# Side-chain swaps in a minibinder for a CdiI immunity protein

A binder for this site has to satisfy several kinds of chemistry at once. Aromatic rings and a methionine lie close to charged groups, while glycine and alanine leave stretches of loop backbone exposed. The problem is to cover the nonpolar surface without burying an unpaired charge or crowding the backbone.

The target is a CdiI immunity protein domain-containing protein from Betaproteobacteria, and the binder is a helical protein of 75 residues. All structures and outcomes here are computed predictions, plausible but untested by experiment.

Target sequence: MTANSYCVFEYLYRDAGNYKAWGELLLQGALSDADVECLRERFMGGGYFIAEQIGIPTLFENLWEECHSCRSDLDHVWHEFSDVREATPEDVASLPLWGKASDLVTAVRKVRTWNEVCSKNWGDTWL

Starting binder sequence: SEAAARIPDEILGELRRKLVFRFTRYLFDGDRAAFERGVAVAGEIVPSYSPDELREVAEALYREHAAFADRRRGR

Predicted complex (target, then binder):
């Protein structure tokens, strides 16, 4: 595949009140259907992951900023995979490159156990 | 719930942290398997409780969560 092929990994953070922040990773290359199946098999429950453990930017901060709030009892450690799509020219121009699509698959495959303590949202918020 | 009332506050806090995500999936997506995994996680945290006690605790915390989830974020 040529160096000019790009895709977008779409994901979100959803708190306990169902408020959502969306994120996009620009990736060089493509994610085949087999690659996506591999990701879903490794993600917890077919779609959930701890972003910090695989080097994906967290979205909690974006949600808090958008809602004029801070970390609370509504928050937790999990992010959610949504979809993969081809990158548009606008995506390539505006999104920072995260890495190769194959690097994402490799990072996820290296996870043996999703470890909640890797997240900065781990810890007591109920006080 | 009497079973939940006997759990130290420190452990209740850990249960809430571990279960909030799974309760969110159950509440908003109808993901019953997530709720059942929540019961199993509670058993890892409070291994001395019987299966019936663990379910009672999980159901009590879920009711708390559902009432809590209607609150608006921010201000």
């Amino acid at each position: 595949m040529t160096a000019n092929s790009y895709c977008v990994f779409e994901y979100l953070y959803r708190d306990a009140g169902n408020y959502k922040a969306w994120g996009e990773l620009l990736l060089q290359g493509a994610l085949s259907d087999a690659d996506v199946e591999c990701l879903r098999e490794r993600f917890m429950g077919g779609g959930y992951f701890i972003a910090e453990q695989i080097g994906i930017p967290t979205l909690f901060e974006n949600l808090w900023e958008e809602c004029h709030s801070c970390r609370s009892d509504l928050d937790h450690v999990w992010h959610e995979f949504s979809d993969v799509r081809e990158a548009t020219p606008e995506d390539v121009a505006s999104l920072p490159l995260w890495g190769k699509a194959s690097d994402l698959v490799t990072a996820v495959r290296k996870v043996r156990t999703w470890n909640e303590v890797c997240s900065k949202n781990w810890g007591d918020t109920w006080l | 719930s009497e079973a939940a009332a006997r759990i130290p506050d420190e452990i209740l806090g850990e249960l809430r942290r571990k279960l909030v995500f799974r309760f969110t999936r159950y509440l908003f997506d109808g993901d019953r398997a997530a709720f059942e995994r929540g019961v199993a996680v509670a058993g890892e945290i409070v291994p001395s409780y019987s299966p019936d006690e663990l379910r009672e605790v999980a159901e009590a915390l879920y009711r708390e969560h559902a009432a809590f989830a209607d609150r608006r974020r921010g201000r």

Each step makes one swap in the parent sequence, meaning the best binder up to that point, and is judged against that parent.

Step 1. Phe21Pro probably impairs binding, and the predicted loss is large. Binder Phe21, in helix 2, rests against target Met44, Tyr48, His76 and Trp78, whereas the proline variant has no reliable placement on the target. Proline offers less nonpolar surface and lacks the amide hydrogen used in helical hydrogen bonding, either of which could matter in this parent. Phe21 stays.

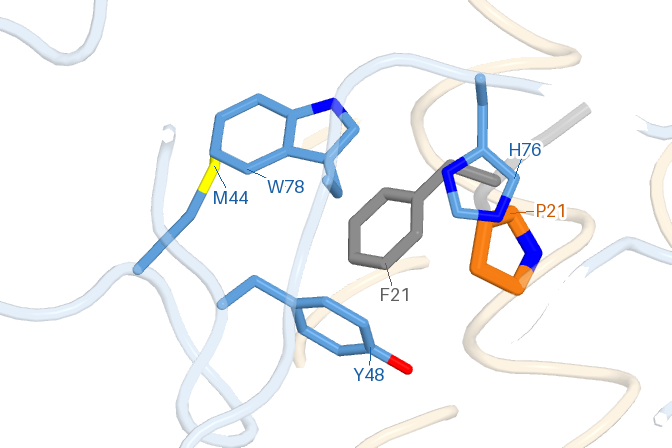
Phe21Pro, with the old side chain in gray, the new one in orange, and target Met44, Tyr48, His76 and Trp78 in blue. Dashes in these pictures mark polar contacts in a single prediction; the text goes by what most predictions agree on, which may be fewer bonds.

Step 2. For binding to the target, Arg73Trp is predicted to be detrimental. From a loop near the binder's C terminus, Arg73 forms salt bridges with target Asp15 and Asp75 and lies against Leu74. With tryptophan, the binding geometry becomes uncertain. A neutral indole cannot balance carboxylate charges, which may explain the decline, and the swap is dropped.

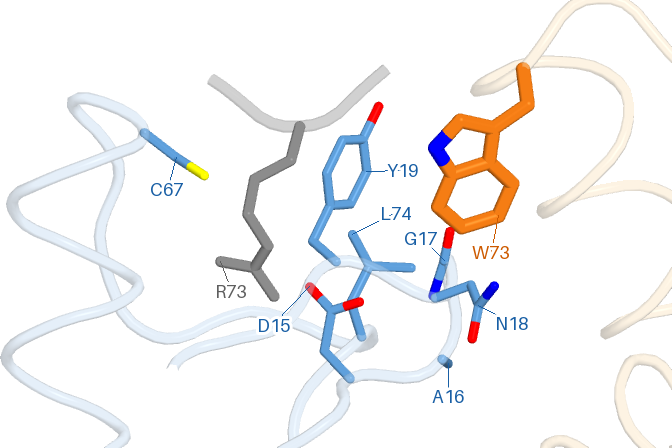
Arg73Trp, overlaid on the parent's pose, near target Asp15, Ala16, Tyr19 and Leu74.

Step 3. Owing to Thr24Arg, the modelled complex weakens sharply. Binder Thr24, in helix 2, sits against target Ala16, and the arginine variant finds no dependable way to dock. A short side chain touching an alanine implies that the two backbones are close, so arginine likely has too little room. The parent keeps threonine.

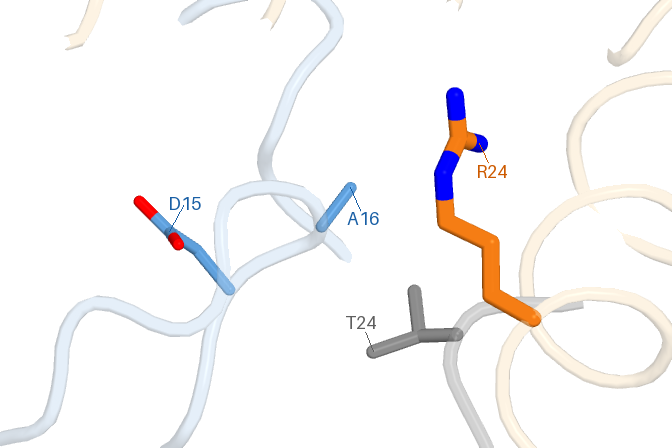
Thr24Arg, overlaid on the parent's pose, beside target Asp15 and Ala16.

Step 4. The affinity prediction for Arg25Phe is a steep decline from the parent sequence. Binder Arg25, also in helix 2, leans on target Tyr48. Pairing that tyrosine with another ring sounds reasonable, yet no convincing complex results. A rigid phenyl group may be unable to bend aside as arginine can. The swap is discarded.

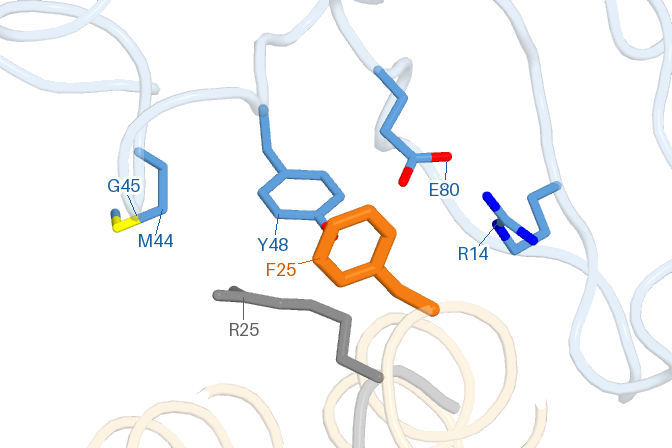
Arg25Phe among target Arg14, Met44, Gly45, Tyr48 and Glu80.

Step 5. His65Ser seems to hurt predicted binding badly. His65 reaches from binder helix 4 to target Ala16, and the serine variant cannot be positioned with confidence. Serine may be too short to fill the same space or to support the binder's own packing, though no new contacts are available to settle the question. Histidine is retained.

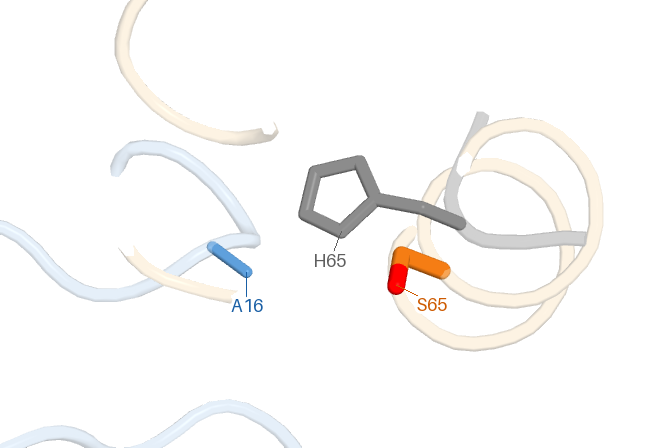
His65Ser next to target Ala16.

Step 6. Asp9Glu is a probable wash for computed binding. Neither residue at this position in binder helix 2 makes lasting contact with the target. The swap preserves the negative charge and adds only a methylene group, so the target presumably meets the same surface. The parent sequence is unchanged.

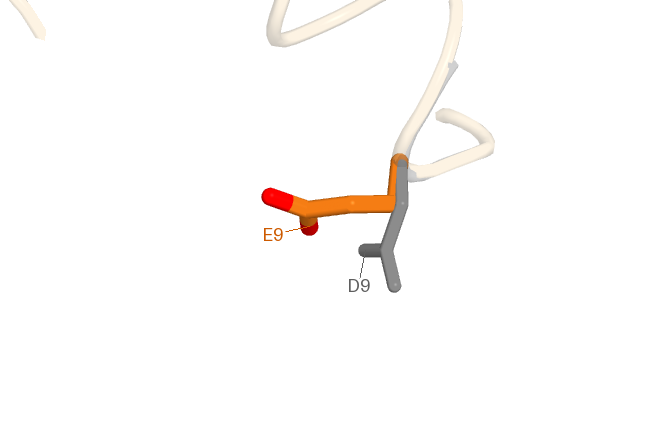
Asp9Glu, with the old binder overlaid on the new pose and no target residue near enough to draw.

Step 7. Phe28Asp probably impairs binding, by a wide predicted margin. The ring of Phe28, in binder helix 2, covers target Gly17 and Asn18, while the aspartate variant has no well-defined bound position. Glycine leaves backbone accessible to a flat ring. A small carboxylate would cover less of it and is costly to remove from water, a likely reason for the loss. Phe28 remains.

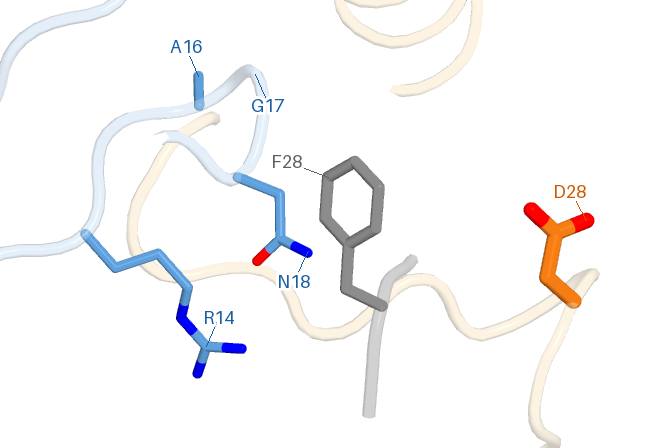
Phe28Asp, overlaid on the parent's pose, with target Arg14, Ala16, Gly17 and Asn18.

Step 8. For modelled binding, Arg17Lys is detrimental. Arg17, in binder helix 2, lies against target Asp124 and forms a salt bridge with it. Lysine instead touches target Trp122 and makes no such bridge. Since the charge is conserved, the result suggests that arginine's longer reach or broad guanidinium group matters. Arginine stays in place.

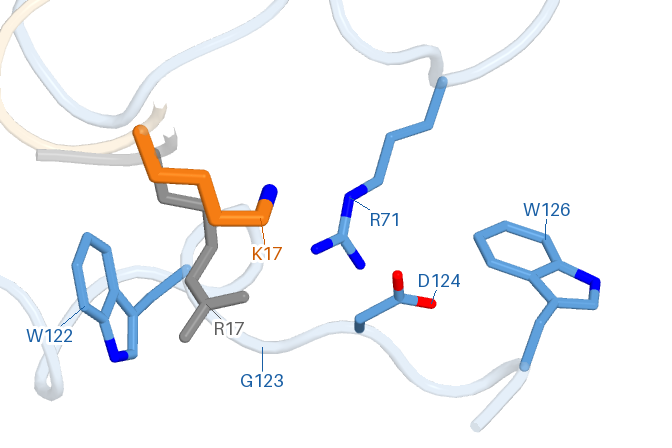
Arg17Lys near target Trp122, Gly123, Asp124 and Trp126.

Step 9. Owing to Arg25Ala, the complex is expected to strengthen. Arginine's contact with target Tyr48 disappears, and alanine only grazes target Arg14, but the binder as a whole shifts. Binder Arg17 gains a backbone hydrogen bond to target Trp78, along with packing and a salt bridge to target Glu116. Meanwhile, binder Phe21 leaves target His76, and binder Thr24 leaves target Ala16. Together with step 4, this suggests that less bulk at position 25 lets the helix settle more favorably. Ala25 enters the parent sequence.

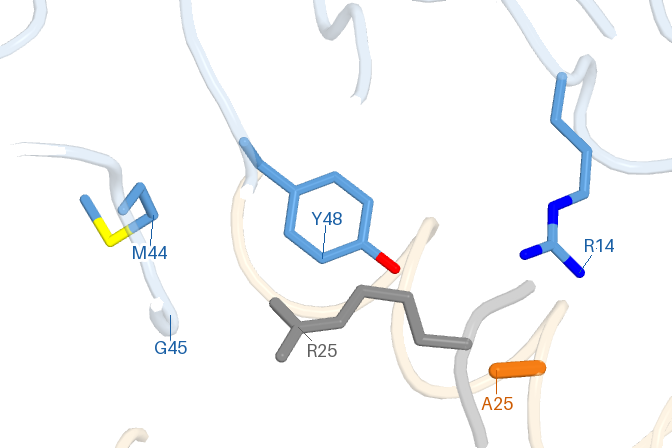
Arg25Ala with target Arg14, Met44, Gly45 and Tyr48.

Step 10. Computed affinity for Arg22Trp falls far below that of the parent sequence. Arg22, in binder helix 2, only brushes target Met44 and Gly45, whereas tryptophan presses against Gly45 and Tyr48. Elsewhere, the binder loses the Lys18 salt bridge to target Glu116, the Phe21 contact with target Met44, and the His65 hydrogen bond to the backbone of target Ala16. The large indole may gain its own contacts at the expense of the wider fit. It is not carried forward.

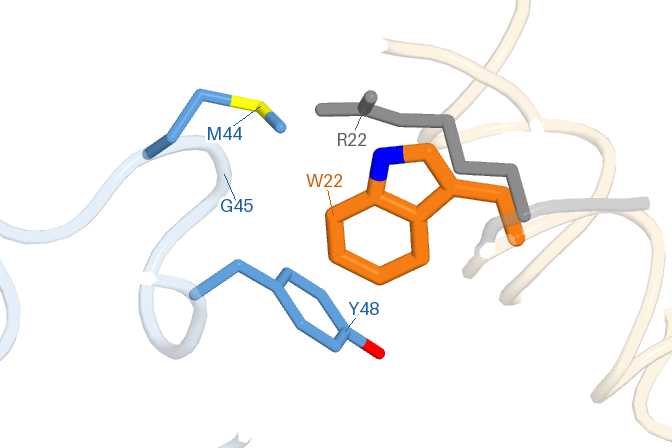
Arg22Trp beside target Met44, Gly45 and Tyr48.

Step 11. Lys18His seems to do severe harm to predicted binding. In the current parent, Lys18 of binder helix 2 runs along target Met44 and pairs with target Glu116. The histidine variant yields no trustworthy arrangement. Histidine is shorter, stiffer and mostly uncharged at neutral pH, so this swap alone cannot separate shape from charge. Lysine is kept.

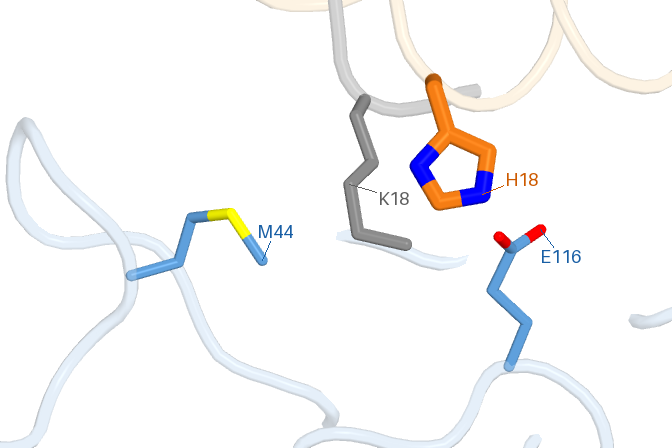
Lys18His with target Met44 and Glu116.

Step 12. Arg22Phe is a probable improvement in modelled binding. Phenylalanine replaces arginine's glancing contacts with packing against target Gly45 and Tyr48. Binder Phe68 gains contact with target Ala16, binder Arg71 forms a salt bridge with target Asp73, and binder Arg73 reaches target Leu63. The binder gives up the contacts of Phe68 with target Asp73 and of Arg72 with target Leu74, as well as the Lys18 salt bridge to target Glu116. Tryptophan also breaks that bridge, so its loss alone cannot explain step 10. More likely, the smaller ring fits the same patch with less disturbance. Phe22 joins Ala25 in the parent sequence.

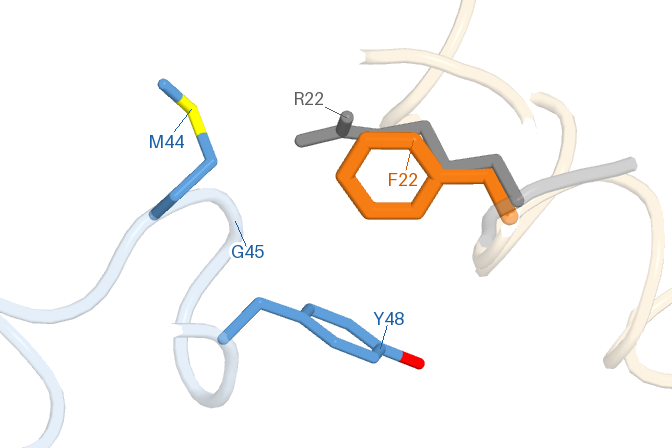
Arg22Phe beside target Met44, Gly45 and Tyr48.

Step 13. Phe21Pro, made in the current parent, probably improves predicted binding. Proline keeps phenylalanine's contacts with target Tyr48 and Trp78 but releases Met44, which binder Phe22 picks up as the binder shifts. Binder Thr24 returns to target Ala16 and binder Phe68 to target Asp73, while binder His65 and Phe68 both lose hold of Ala16. The same swap is very damaging in step 1, and the only differences now are Ala25 and Phe22. A reasonable inference is that the neighboring ring takes over part of Phe21's job, allowing a compact residue to sit against the target's aromatics. Pro21 is carried forward.

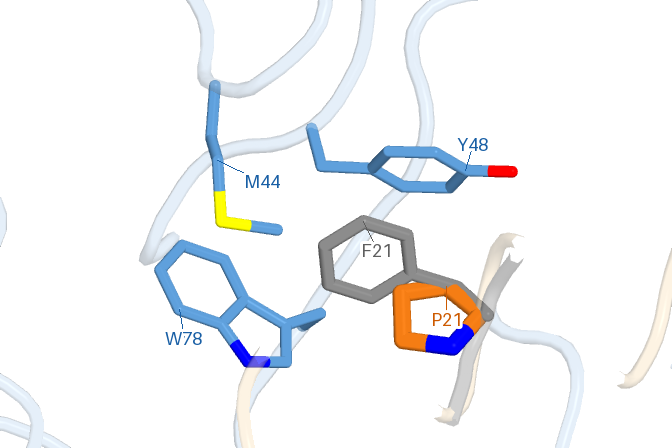
Phe21Pro with target Met44, Tyr48 and Trp78.

Step 14. For binding to the target, Lys18Met is predicted to be neutral. Both side chains lie against target Met44 and Trp78, although the variant loses the backbone hydrogen bond between binder Arg17 and target Trp78. By now Lys18 has no salt bridge and appears to serve mainly as a long, flexible chain, which methionine can mimic and histidine presumably cannot. The parent retains Lys18.

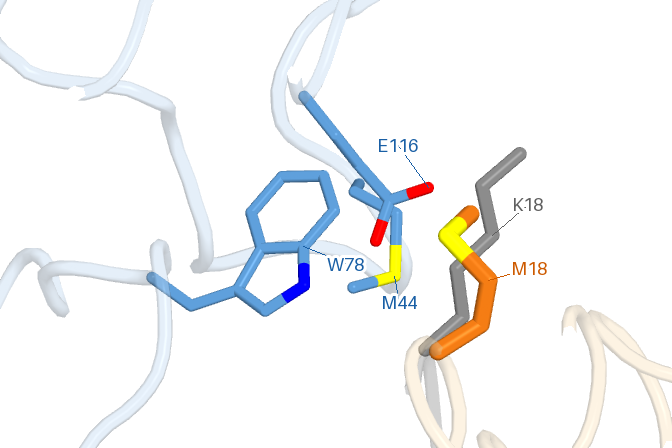
Lys18Met near target Met44, Trp78 and Glu116.

Step 15. Owing to Pro21Tyr, the computed complex weakens greatly. Proline touches target Tyr48 and Trp78. Tyrosine keeps both, adds target Arg14, His76, His79 and Glu80, and hydrogen-bonds to the Arg14 backbone. Binder Phe68 also gains target Trp126, while binder Lys18 loses target Met44. These mostly added contacts do not explain the decline, though a large ring may crowd an interface that already holds Phe22. Touching more of the target need not mean fitting it better, and proline stays.

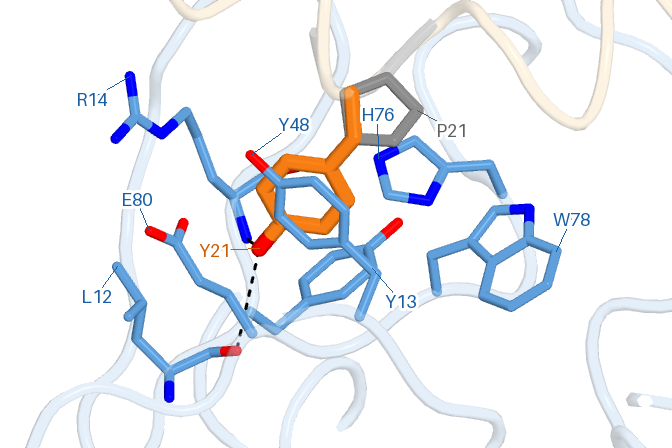
Pro21Tyr among target Arg14, Tyr48, His76, Trp78 and Glu80.

Step 16. Expected affinity with Arg75Gln shows no real departure from the parent sequence. Position 75 ends the binder's terminal loop, and neither arginine nor glutamine engages the target consistently. Its positive charge therefore appears dispensable. With nothing gained, the parent stands.

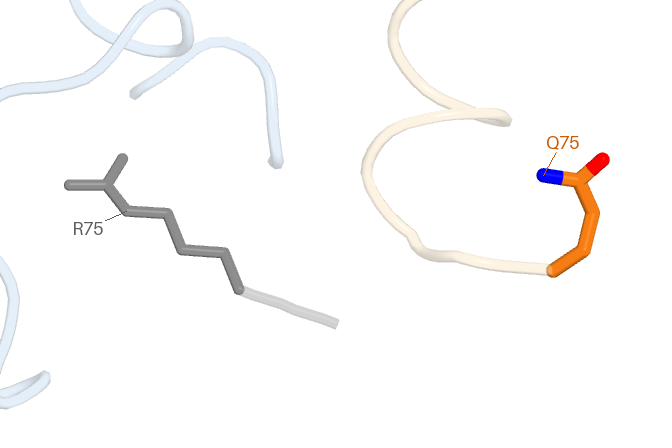
Arg75Gln, with the old binder overlaid on the new pose and no target residue within drawing range.

Step 17. Arg75Thr seems not to matter for predicted binding. Threonine, like arginine, has no stable partner on the target. Elsewhere, binder His65 regains target Ala16, and binder Arg71 and Arg73 form salt bridges with target Asp73 and Asp15, respectively. Binder Arg72 lets go of target Asp73 and Leu74. This arginine-rich end may have several roughly equivalent ways to meet the acidic surface. The swap is not adopted.

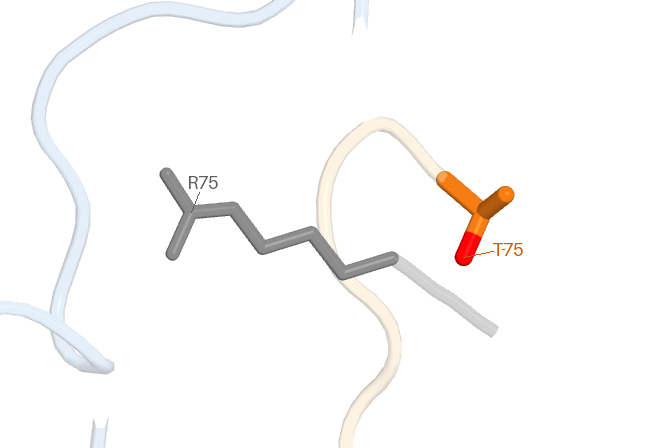
Arg75Thr, with the old binder overlaid on the new pose and no target residue close enough to show.

Step 18. Arg37Asn is a probable wash in the modelled complex. Arg37, in binder helix 3, donates a hydrogen bond to the backbone of target Gly45, which the shorter asparagine scarcely reaches. The bond may be worth little because water can satisfy the same groups. Arg37 remains in the parent.

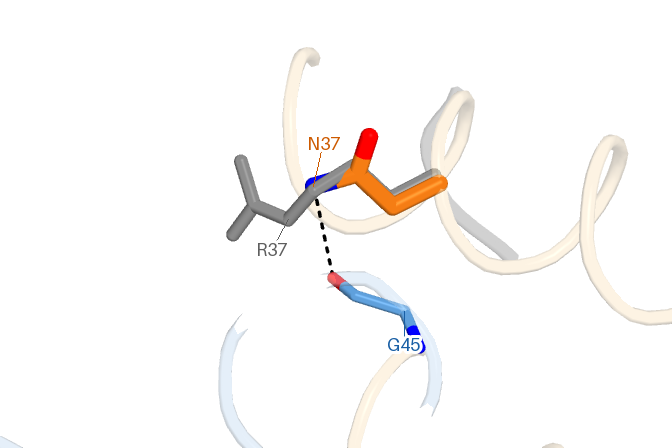
Arg37Asn next to target Gly45.

Step 19. Arg37Lys probably makes no difference to computed binding. Lysine preserves the charge but also trades the hydrogen bond for a faint contact with target Gly45. Neutral and positive replacements fare alike, suggesting that neither the bond nor the charge contributes much. The parent sequence is kept.

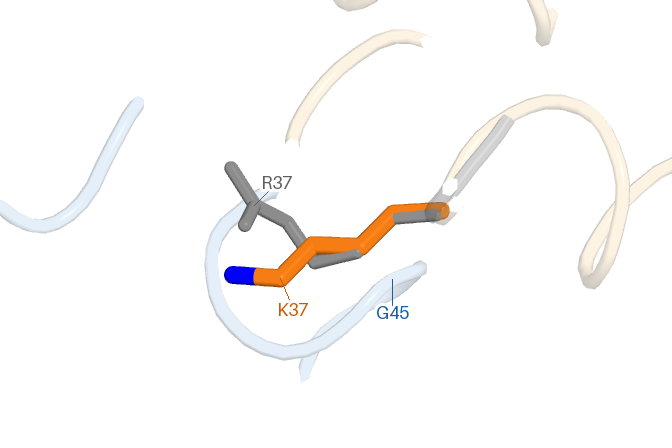
Arg37Lys next to target Gly45.

The best design in the series combines Phe21Pro, Arg22Phe and Arg25Ala. It is predicted to bind far better than the starting sequence, and its interface is modelled with confidence.

Final binder sequence: SEAAARIPDEILGELRRKLVPFFTAYLFDGDRAAFERGVAVAGEIVPSYSPDELREVAEALYREHAAFADRRRGR

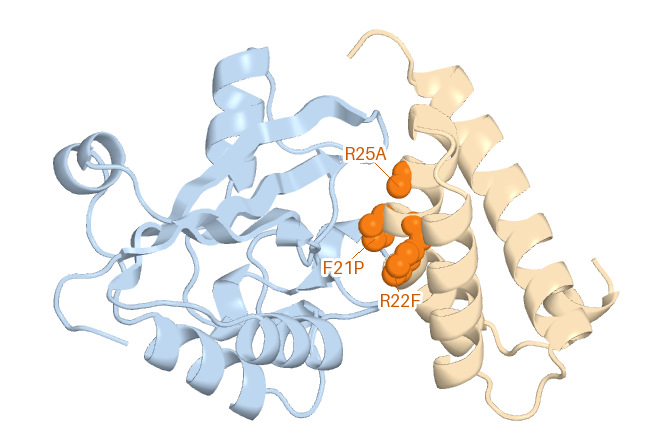
The whole final complex, with the target in pale blue, the binder in pale orange, and the side chains changed by Phe21Pro, Arg22Phe and Arg25Ala as orange spheres.

The predictions favor an interface carried mainly by binder helix 2, with closely matched side-chain sizes. At position 22, phenylalanine covers target Met44, Gly45 and Tyr48. Position 25 does best with a small alanine. Position 21 favors proline against target Tyr48 and Trp78 once Ala25 and Phe22 are present, but phenylalanine in the starting context. Position 18 accepts a long, flexible lysine or methionine along target Met44 and Trp78.

Around this center, the predictions favor binder Arg17, which ends up paired with target Glu116, a compact Thr24 against target Ala16, and the Phe28 ring over target Gly17 and Asn18. Binder Asp29 pairs with target Arg14, and binder Phe68 and Arg72 meet target Asp73 and Leu74, though no swap tests those positions. Binder His65 and Arg73 are preferred to the replacements tried in the starting design, even though neither is a main contact in the final one. Binder positions 9, 37 and 75 tolerate the swaps tried.

The binder residues to avoid, according to these predictions, are lysine at 17, histidine at 18, tyrosine at 21, tryptophan at 22, arginine at 24, phenylalanine at 25 and aspartate at 28. The modelled target favors compact side chains at 21, 24 and 25, flanked by phenyl rings at 22 and 28, with salt bridges around them.